The target is an OB domain-containing protein from Archaea.

Target sequence: MKAKDLRAESKVDSIELTVTSKGEVREFSSRSGAVGKVCDCKVKDADGDELQVTLWNEEIERVQANDRIRISNGWVREWRGNLQVSAGRYGRLEVLK

Starting binder sequence: GSEEEVINRISDIMLEVVWEAVVYNLSYEEVADLLEEAARDPEYSRRVQRVLRRIARRFRRAAREGESPRDVTDLYLKGKSLIAREFQ

Predicted complex (target, then binder):
């Protein structure tokens, strides 16, 4: 699938993306001391359409700028006119060679 | 401080609340409770406190309308959306 085929608030079966930049990694802890990390990335599909991908925890270390990734069984949201895709609880993020 | 500083402070607080909510599987009503608790911290400016209370009311309204988070990213993005609404 490509960005133009995606609809906000819906599932994406599979989409291949190229990471154009990784944003700043933000580390945080809950009041109970549980630690997490989040990173927002800019990505593009094969047509050059921009998307955003949010990475959590170990995903951050697996993905670098200029990597090709595939998100399978992901979820799509819209933020200020831009689509955002994540693997979520039920999906999968793969780094392609 | 500046509007950017206020946005950044609220964003940091929201991220901590999102993570707490994920760790403890909290409802939007409980997220609202955490934001209201944060809004009572006297070290935050009045503007930060007011915006936190407004965002808390939005989460509480969403809960009353039957909304719940799908996963951590859904909650994270909702938080970002509500913050942006307060400054646009």
């Amino acid at each position: 699938m490509k960005a133009k085929d995606l609809r906000a608030e819906s599932k994406v079966d599979s989409i291949e993306l190229t990471v154009t930049s990784k944003g700043e990694v933000r580390e945080f802890s809950s009041r109970s001391g549980a630690v997490g990390k989040v990173c927002d990335c800019k990505v593009k599909d094969a047509d050059g359409d921009e998307l955003q991908v949010t990475l959590w925890n170990e995903e951050i270390e697996r993905v670098q700028a200029n990597d090709r990734i595939r998100i399978s069984n992901g979820w799509v949201r819209e933020w200020r006119g831009n689509l955002q895709v994540s693997a979520g609880r039920y999906g999968r993020l793969e780094v392609l060679k | 401080g500046s509007e950017e500083e206020v946005i950044n402070r609220i964003s940091d607080i929201m991220l901590e609340v999102v993570w707490e909510a994920v760790v403890y599987n909290l409802s939007y009503e409980e997220v609202a409770d955490l934001l209201e608790e944060a809004a009572r911290d006297p070290e935050y400016s009045r503007r930060v406190q007011r915006v936190l209370r407004r965002i808390a009311r939005r989460f509480r309204r969403a809960a009353r309308e039957g909304e719940s988070p799908r996963d951590v990213t859904d909650l994270y993005l909702k938080g970002k959306s509500l913050i942006a609404r307060e400054f646009q």

Nothing here is measured in an experiment: all structures and all effects on binding are computed predictions.

The first mutant is Y76->L, in helix 4 of the starting binder, which serves as the template. Y76 lies against target V38, D40, T54 and W56 and hydrogen-bonds to D40. When Y76->L is applied, binding should weaken. The mutant cannot be placed reliably on the target, so its contacts are unknown. Leucine has neither the broad ring nor the hydroxyl, and this partly polar patch probably needs one or both. The template keeps Y76.

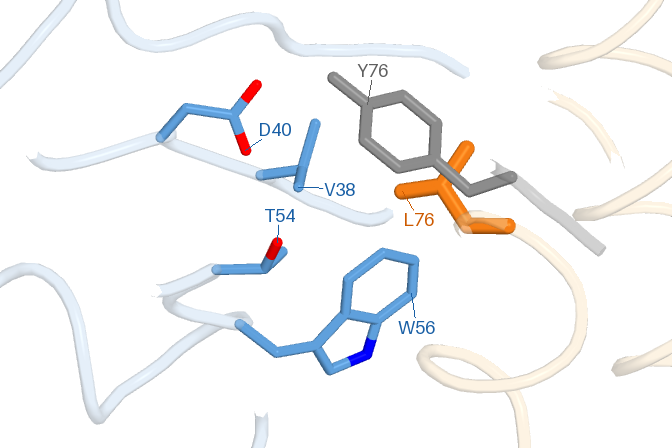
Y76->L near target V38, D40, T54 and W56, with the old side chain in gray, the new one in orange and target residues in blue. Throughout, dashed lines are the polar contacts of just the one model drawn; the text goes by what most predictions agree on, which may be fewer bonds.

V72->I changes a helix 4 residue that rests on target W56. Predicted binding after this mutation remains comparable. Isoleucine rests on the same ring, so its extra carbon seems to be tolerated without adding much. The template is unchanged.

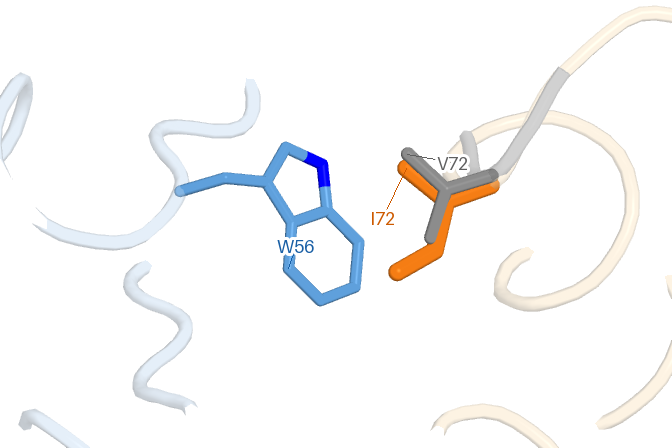
V72->I beside target W56.

V23->Q alters a helix 1 position that touches target A34. When it is introduced into the template, predicted binding improves. Glutamine still touches A34 and forms no new hydrogen bond to the target, so the contacts do not explain the gain. A polar side chain with a better helix propensity than valine may simply suit the site. This mutant becomes the template.

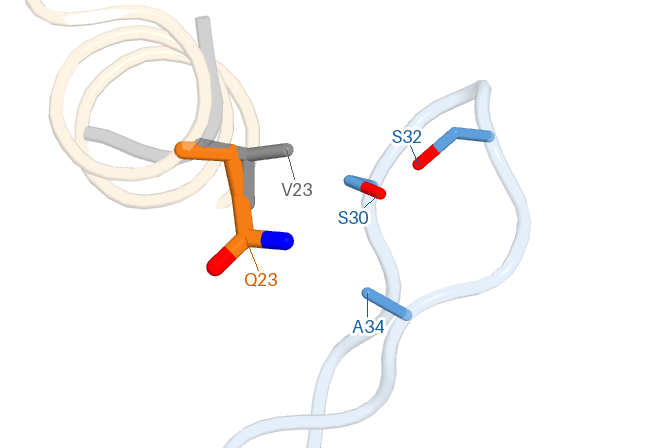
V23->Q with target S30, S32 and A34.

V22->G/Q49->R changes residues in helices 1 and 3, neither in stable contact with the target. When the pair is applied, binding should strengthen greatly. The new residues also stay off the target, but other contacts shift. Binder E20 gains a hydrogen bond to target S32, binder T73 trades target S86 for R77, and binder D71 leaves target G88. The binder may be settling into a slightly different fit, though the effect cannot be assigned to either mutation alone. Both enter the template.

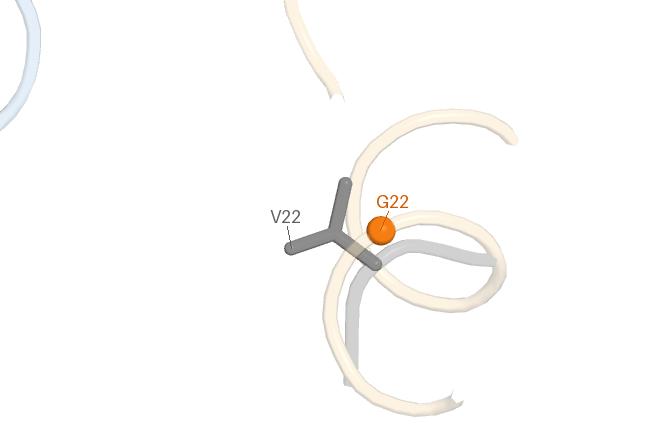
V22->G, with no target residue near enough to be drawn.

D12->Y/K80->H replaces two charged residues. D12, in helix 1, forms a salt bridge with target R26. K80, in helix 4, forms one with target D40 and also lies against target W79. Predicted binding after the double mutation deteriorates sharply, and no dependable bound structure emerges. Tyrosine is uncharged and histidine is short and mostly neutral, so the loss of the salt bridges is a likely cause, although the share of each is unknown. Neither mutation is kept.

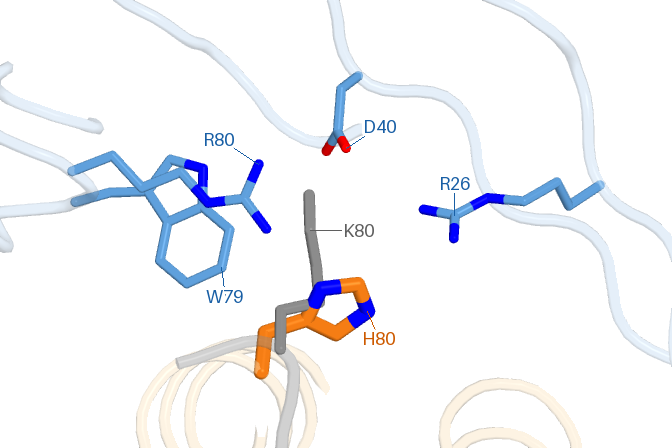
K80->H, with target R26, D40, W79 and R80 displayed.

R85->E reverses a charge in helix 4, at a position with no lasting target contact. When it is introduced into the template, predicted binding improves. E85 makes no such contact either, but helix 1 adjusts. Binder W19 picks up target S29 and loses its packing on A34, while binder E20 comes to lie against target R31 and gives up hydrogen bonds to S30 and the S32 backbone. The target's binding face is rich in arginine, so a more negative binder may be favored at long range. E85 joins the template.

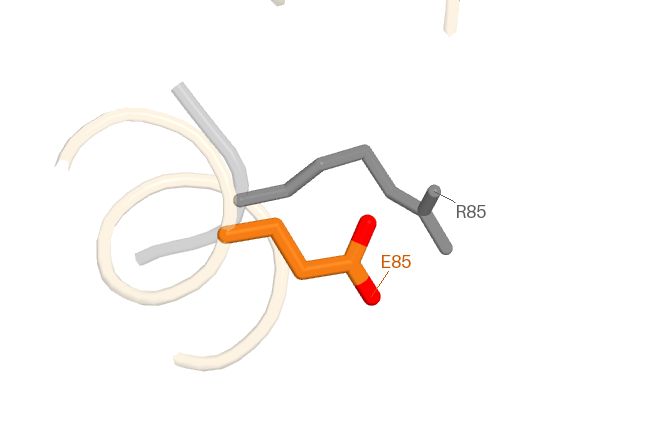
R85->E, with no target residue within drawing range.

E20->D/R70->M alters helix 1 and the loop before helix 4. E20 lies against target R31 and hydrogen-bonds to its backbone. R70 rests on target W75, close to the like charge of target R77. When both mutations are applied, binding should weaken greatly. D20 keeps the backbone bond but leans on S30 instead of R31, and M70 still touches W75. The shorter reach of aspartate or the loss of arginine's attraction to the tryptophan ring could be responsible, and this mutant does not separate them. The template stays as it is.

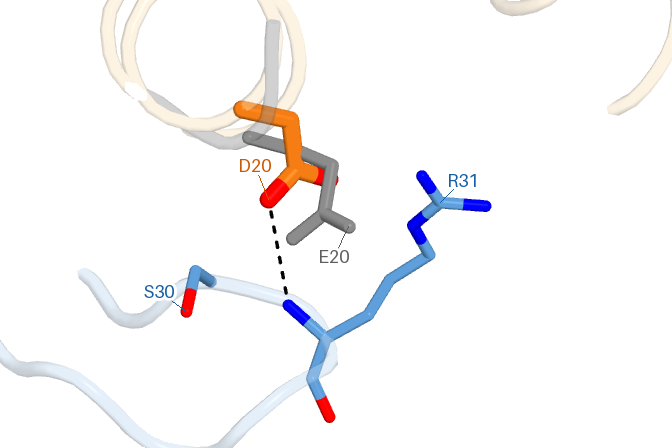
E20->D next to target S30 and R31.

D74->E lengthens an acidic side chain in helix 4 that both packs against target R77 and forms a salt bridge with it. Predicted binding after this mutation deteriorates. E74 preserves the salt bridge but loses the packing, and its carboxylate comes near target E9. The added length probably brings repulsion that the shorter aspartate avoids. D74 is retained.

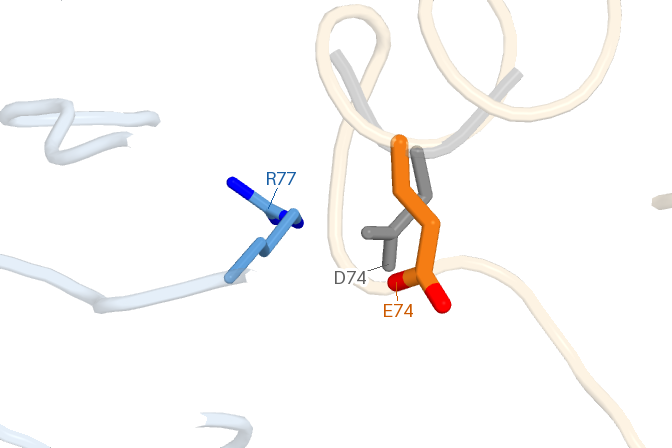
D74->E beside target R77.

V6->A trims a helix 1 residue that has no consistent contact with the target. When it is introduced into the template, predicted binding declines. A6 also stays off the target, yet binder W19 loses target S29 and binder E20 no longer packs against target R31. Valine may help to hold helix 1 in position within the binder, which would make this an indirect effect. The mutation is dropped.

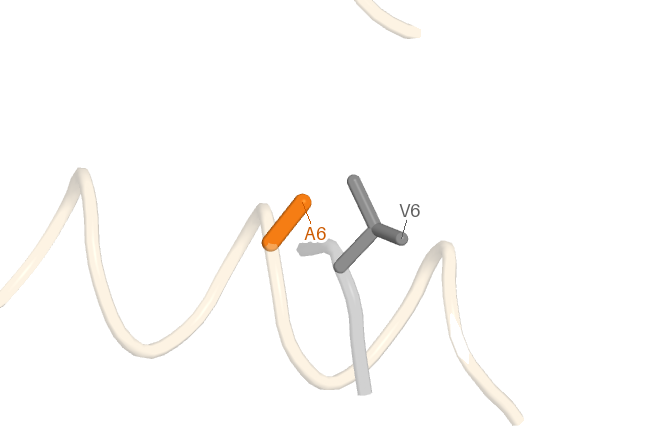
V6->A, with no target residue close enough to appear.

R70->K swaps one basic residue for another at the loop position that rests on target W75 near target R77. When it is applied, binding should weaken. Lysine still touches W75 and still sits near R77, so the contacts alone do not account for the difference. Positive charge is apparently not enough, and arginine's flat guanidinium group may lie better against an aromatic ring than lysine's amine. R70 stays.

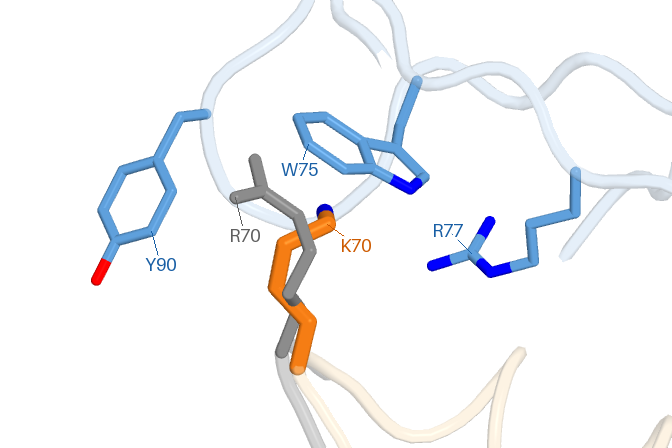
R70->K among target W75, R77 and Y90.

I10->V shortens a helix 1 residue that does not regularly touch the target. Predicted binding after this mutation remains comparable. V10 has no regular contact either, and such a small change between similar side chains seems easy to absorb here. The template keeps I10.

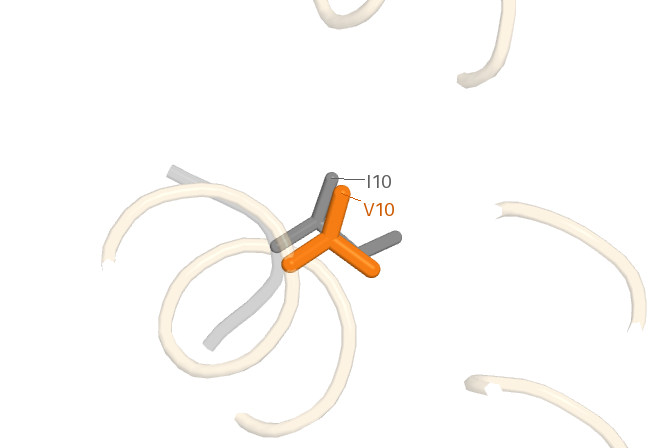
I10->V, with no target residue near enough to show.

Y24->N/N25->S/V72->I combines three mutations. Y24, at the end of helix 1, only grazes target S32. N25, in the following loop, has no stable target contact, and V72 rests on target W56. When the three are introduced into the template, predicted binding improves. N24 and S25 stay clear of the target, I72 keeps the W56 contact, and binder W19 loses its own contact with W56. The contacts offer no clear reason for the gain. V72->I made little difference alone on an earlier template, which hints at a role for the changes around the end of helix 1 without proving it. All three are carried forward.

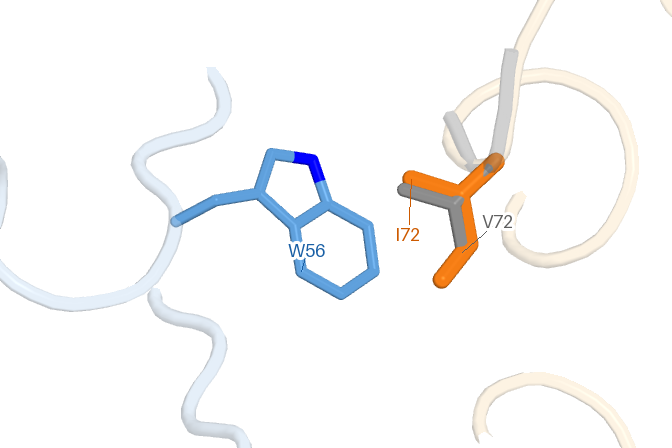
V72->I, one of the three mutations, next to target W56.

R70->L puts a hydrophobic residue in the loop, where the arginine now lies against both W75 and Y90 of the target, still near target R77. When it is applied, binding should weaken greatly. Leucine keeps W75 but loses Y90. Binder T73 moves from target R77 to S86, binder S81 loses its hydrogen bond to target W79, and binder W19 picks up target W56 and N57. Removing the like charge beside R77 evidently does not make up for the loss, probably because leucine is too short to span both aromatic rings. The template is unchanged.

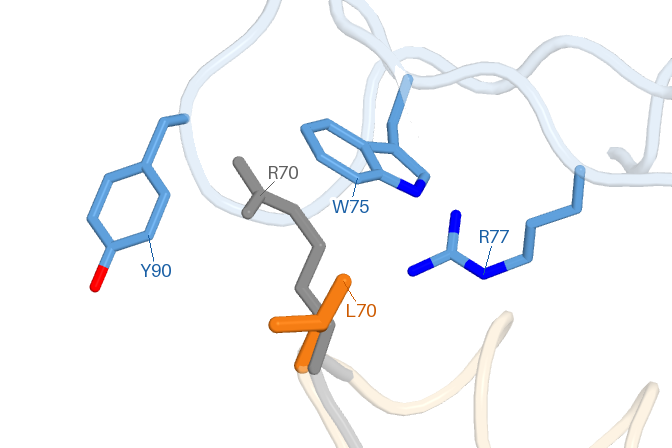
R70->L with target W75, R77 and Y90.

R70->Q tries a neutral polar residue in place of the same arginine on target W75 and Y90. Predicted binding after this mutation deteriorates sharply. Glutamine touches target W75 and R77 but not Y90. Binder T73 shifts from target R77 to T54, and the bond from binder S81 to target W79 is again lost. Taken with lysine and leucine, this suggests that the site favors arginine's combination of length, positive charge and a flat end group. R70 is retained.

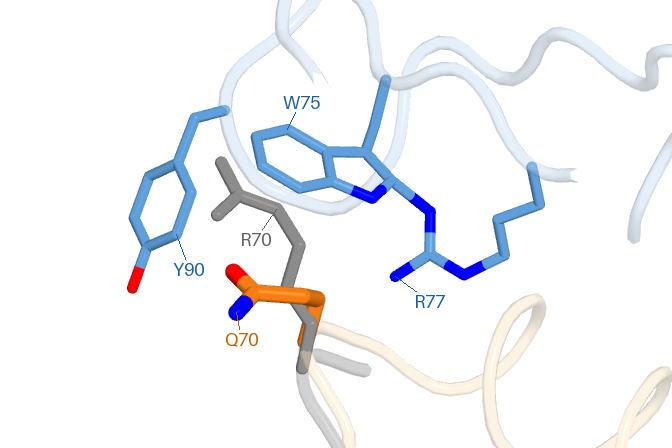
R70->Q with target W75, R77 and Y90.

K80->I replaces the helix 4 lysine that pairs with target D40 and lies along target W79. When it is introduced into the template, predicted binding declines. Isoleucine keeps the W79 contact but cannot form the salt bridge. Binder S81 now packs against W79 instead of hydrogen-bonding to it, and binder W19 regains target W56. Lysine probably suits the site because it serves both neighbors, with its carbon chain on the ring and its amine on the acid. K80 stays.

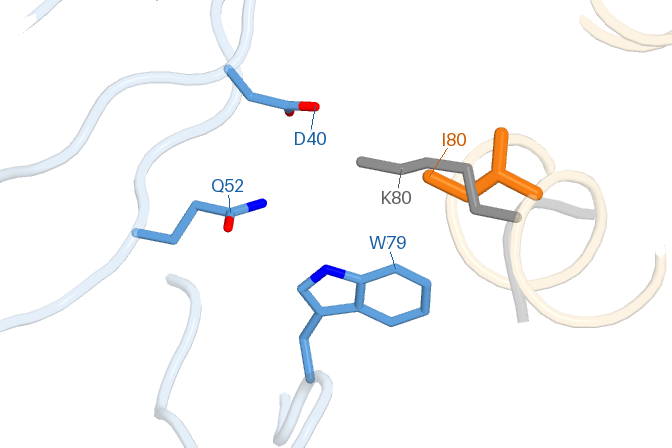
K80->I near target D40, Q52 and W79.

E20->Q/I72->T changes the glutamate that packs against target R31 and bonds to its backbone, together with the isoleucine on target W56. When the pair is applied, binding should weaken. Q20 keeps both interactions with R31 and adds target S30, T72 still touches W56, and binder W19 also reaches W56. Since the contacts survive, the cost may lie in their chemistry: a negative charge is lost beside an arginine, and a hydroxyl is placed by a nonpolar ring. Either could be the cause, and neither mutation is kept.

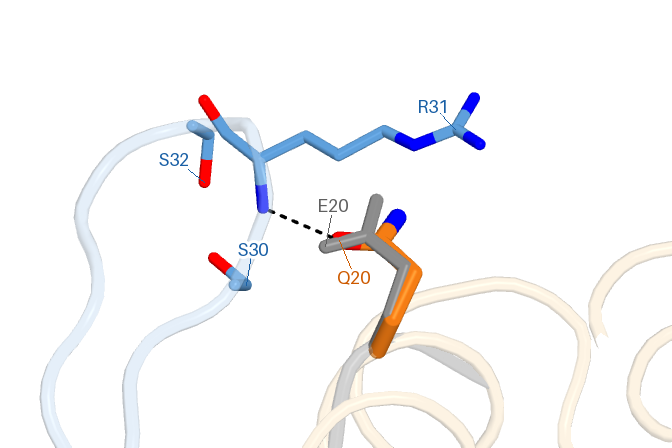
E20->Q alongside target S30, R31 and S32.

W19->H shrinks a helix 1 residue that covers target F28, S29, S30, V35 and G36 and hydrogen-bonds to the backbone of target A34. Predicted binding after this mutation deteriorates sharply. Histidine keeps that bond and touches F28 and S30, but loses S29, V35 and G36. Neighboring binder E20 also loses its hold on target R31. The hydrogen bond is apparently insufficient without the large indole surface to cover these strands. The template keeps W19.

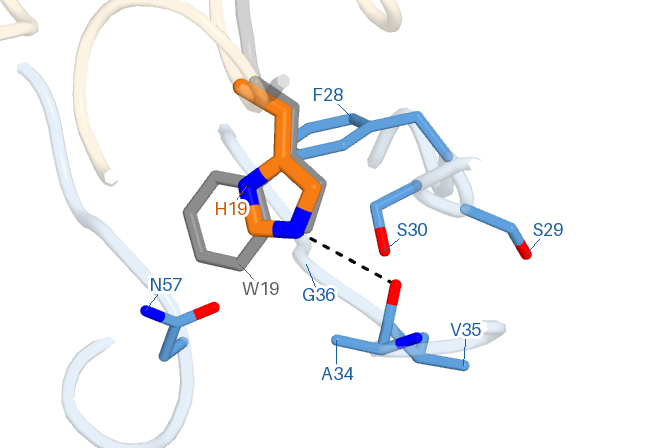
W19->H with target F28, S29, S30, A34, V35, G36 and N57.

The best design overall is the template reached with Y24->N/N25->S/V72->I, which differs from the start by V22->G/V23->Q/Y24->N/N25->S/Q49->R/V72->I/R85->E. It is predicted to bind far better than the starting binder, and its interface is modelled with confidence.

Final binder sequence: GSEEEVINRISDIMLEVVWEAGQNSLSYEEVADLLEEAARDPEYSRRVRRVLRRIARRFRRAAREGESPRDITDLYLKGKSLIAEEFQ

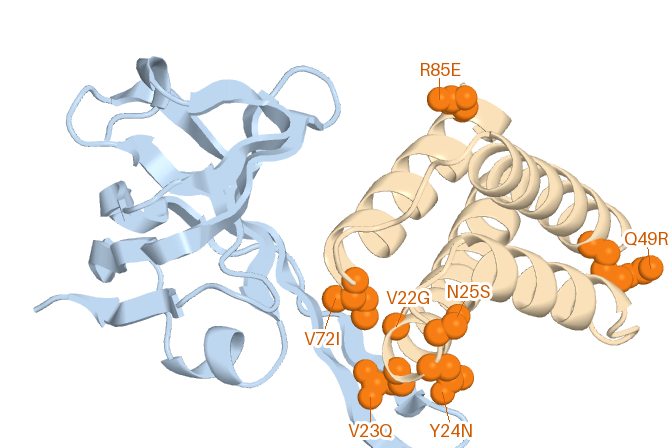
The whole final complex, with the target in pale blue, the binder in pale orange and side chains that differ from the start as orange spheres.

The predictions favor a binder that covers this target's strands with large aromatic residues and matches the surrounding charges. In helix 1, that means tryptophan at 19, spread over target F28, S29, S30, V35 and G36 and bonded to the A34 backbone. In helix 4, it means tyrosine at 76, lying on target V38, T54 and W56 and bonded to D40. They also favor arginine at 70 against target W75 and Y90, the short aspartate at 74 against target R77, and lysine at 80 between target D40 and W79. Valine and isoleucine both serve at 72, on target W56. Binder D12 by target R26 and binder E20 by target R31 look worth keeping, though each was changed only alongside another residue. Binder L15, E37, D71, T73, L77 and S81 complete the modelled interface but were not varied.

The predictions disfavor smaller rings or aliphatic residues in place of the aromatic anchors, removal of salt bridges, and even conservative swaps at 70 and 74. Trimming V6 is also disfavored, although it does not contact the target. The predicted gains come from mutants that leave the anchors intact and change the rim or positions off the interface, such as glutamine at 23 and glutamate at 85.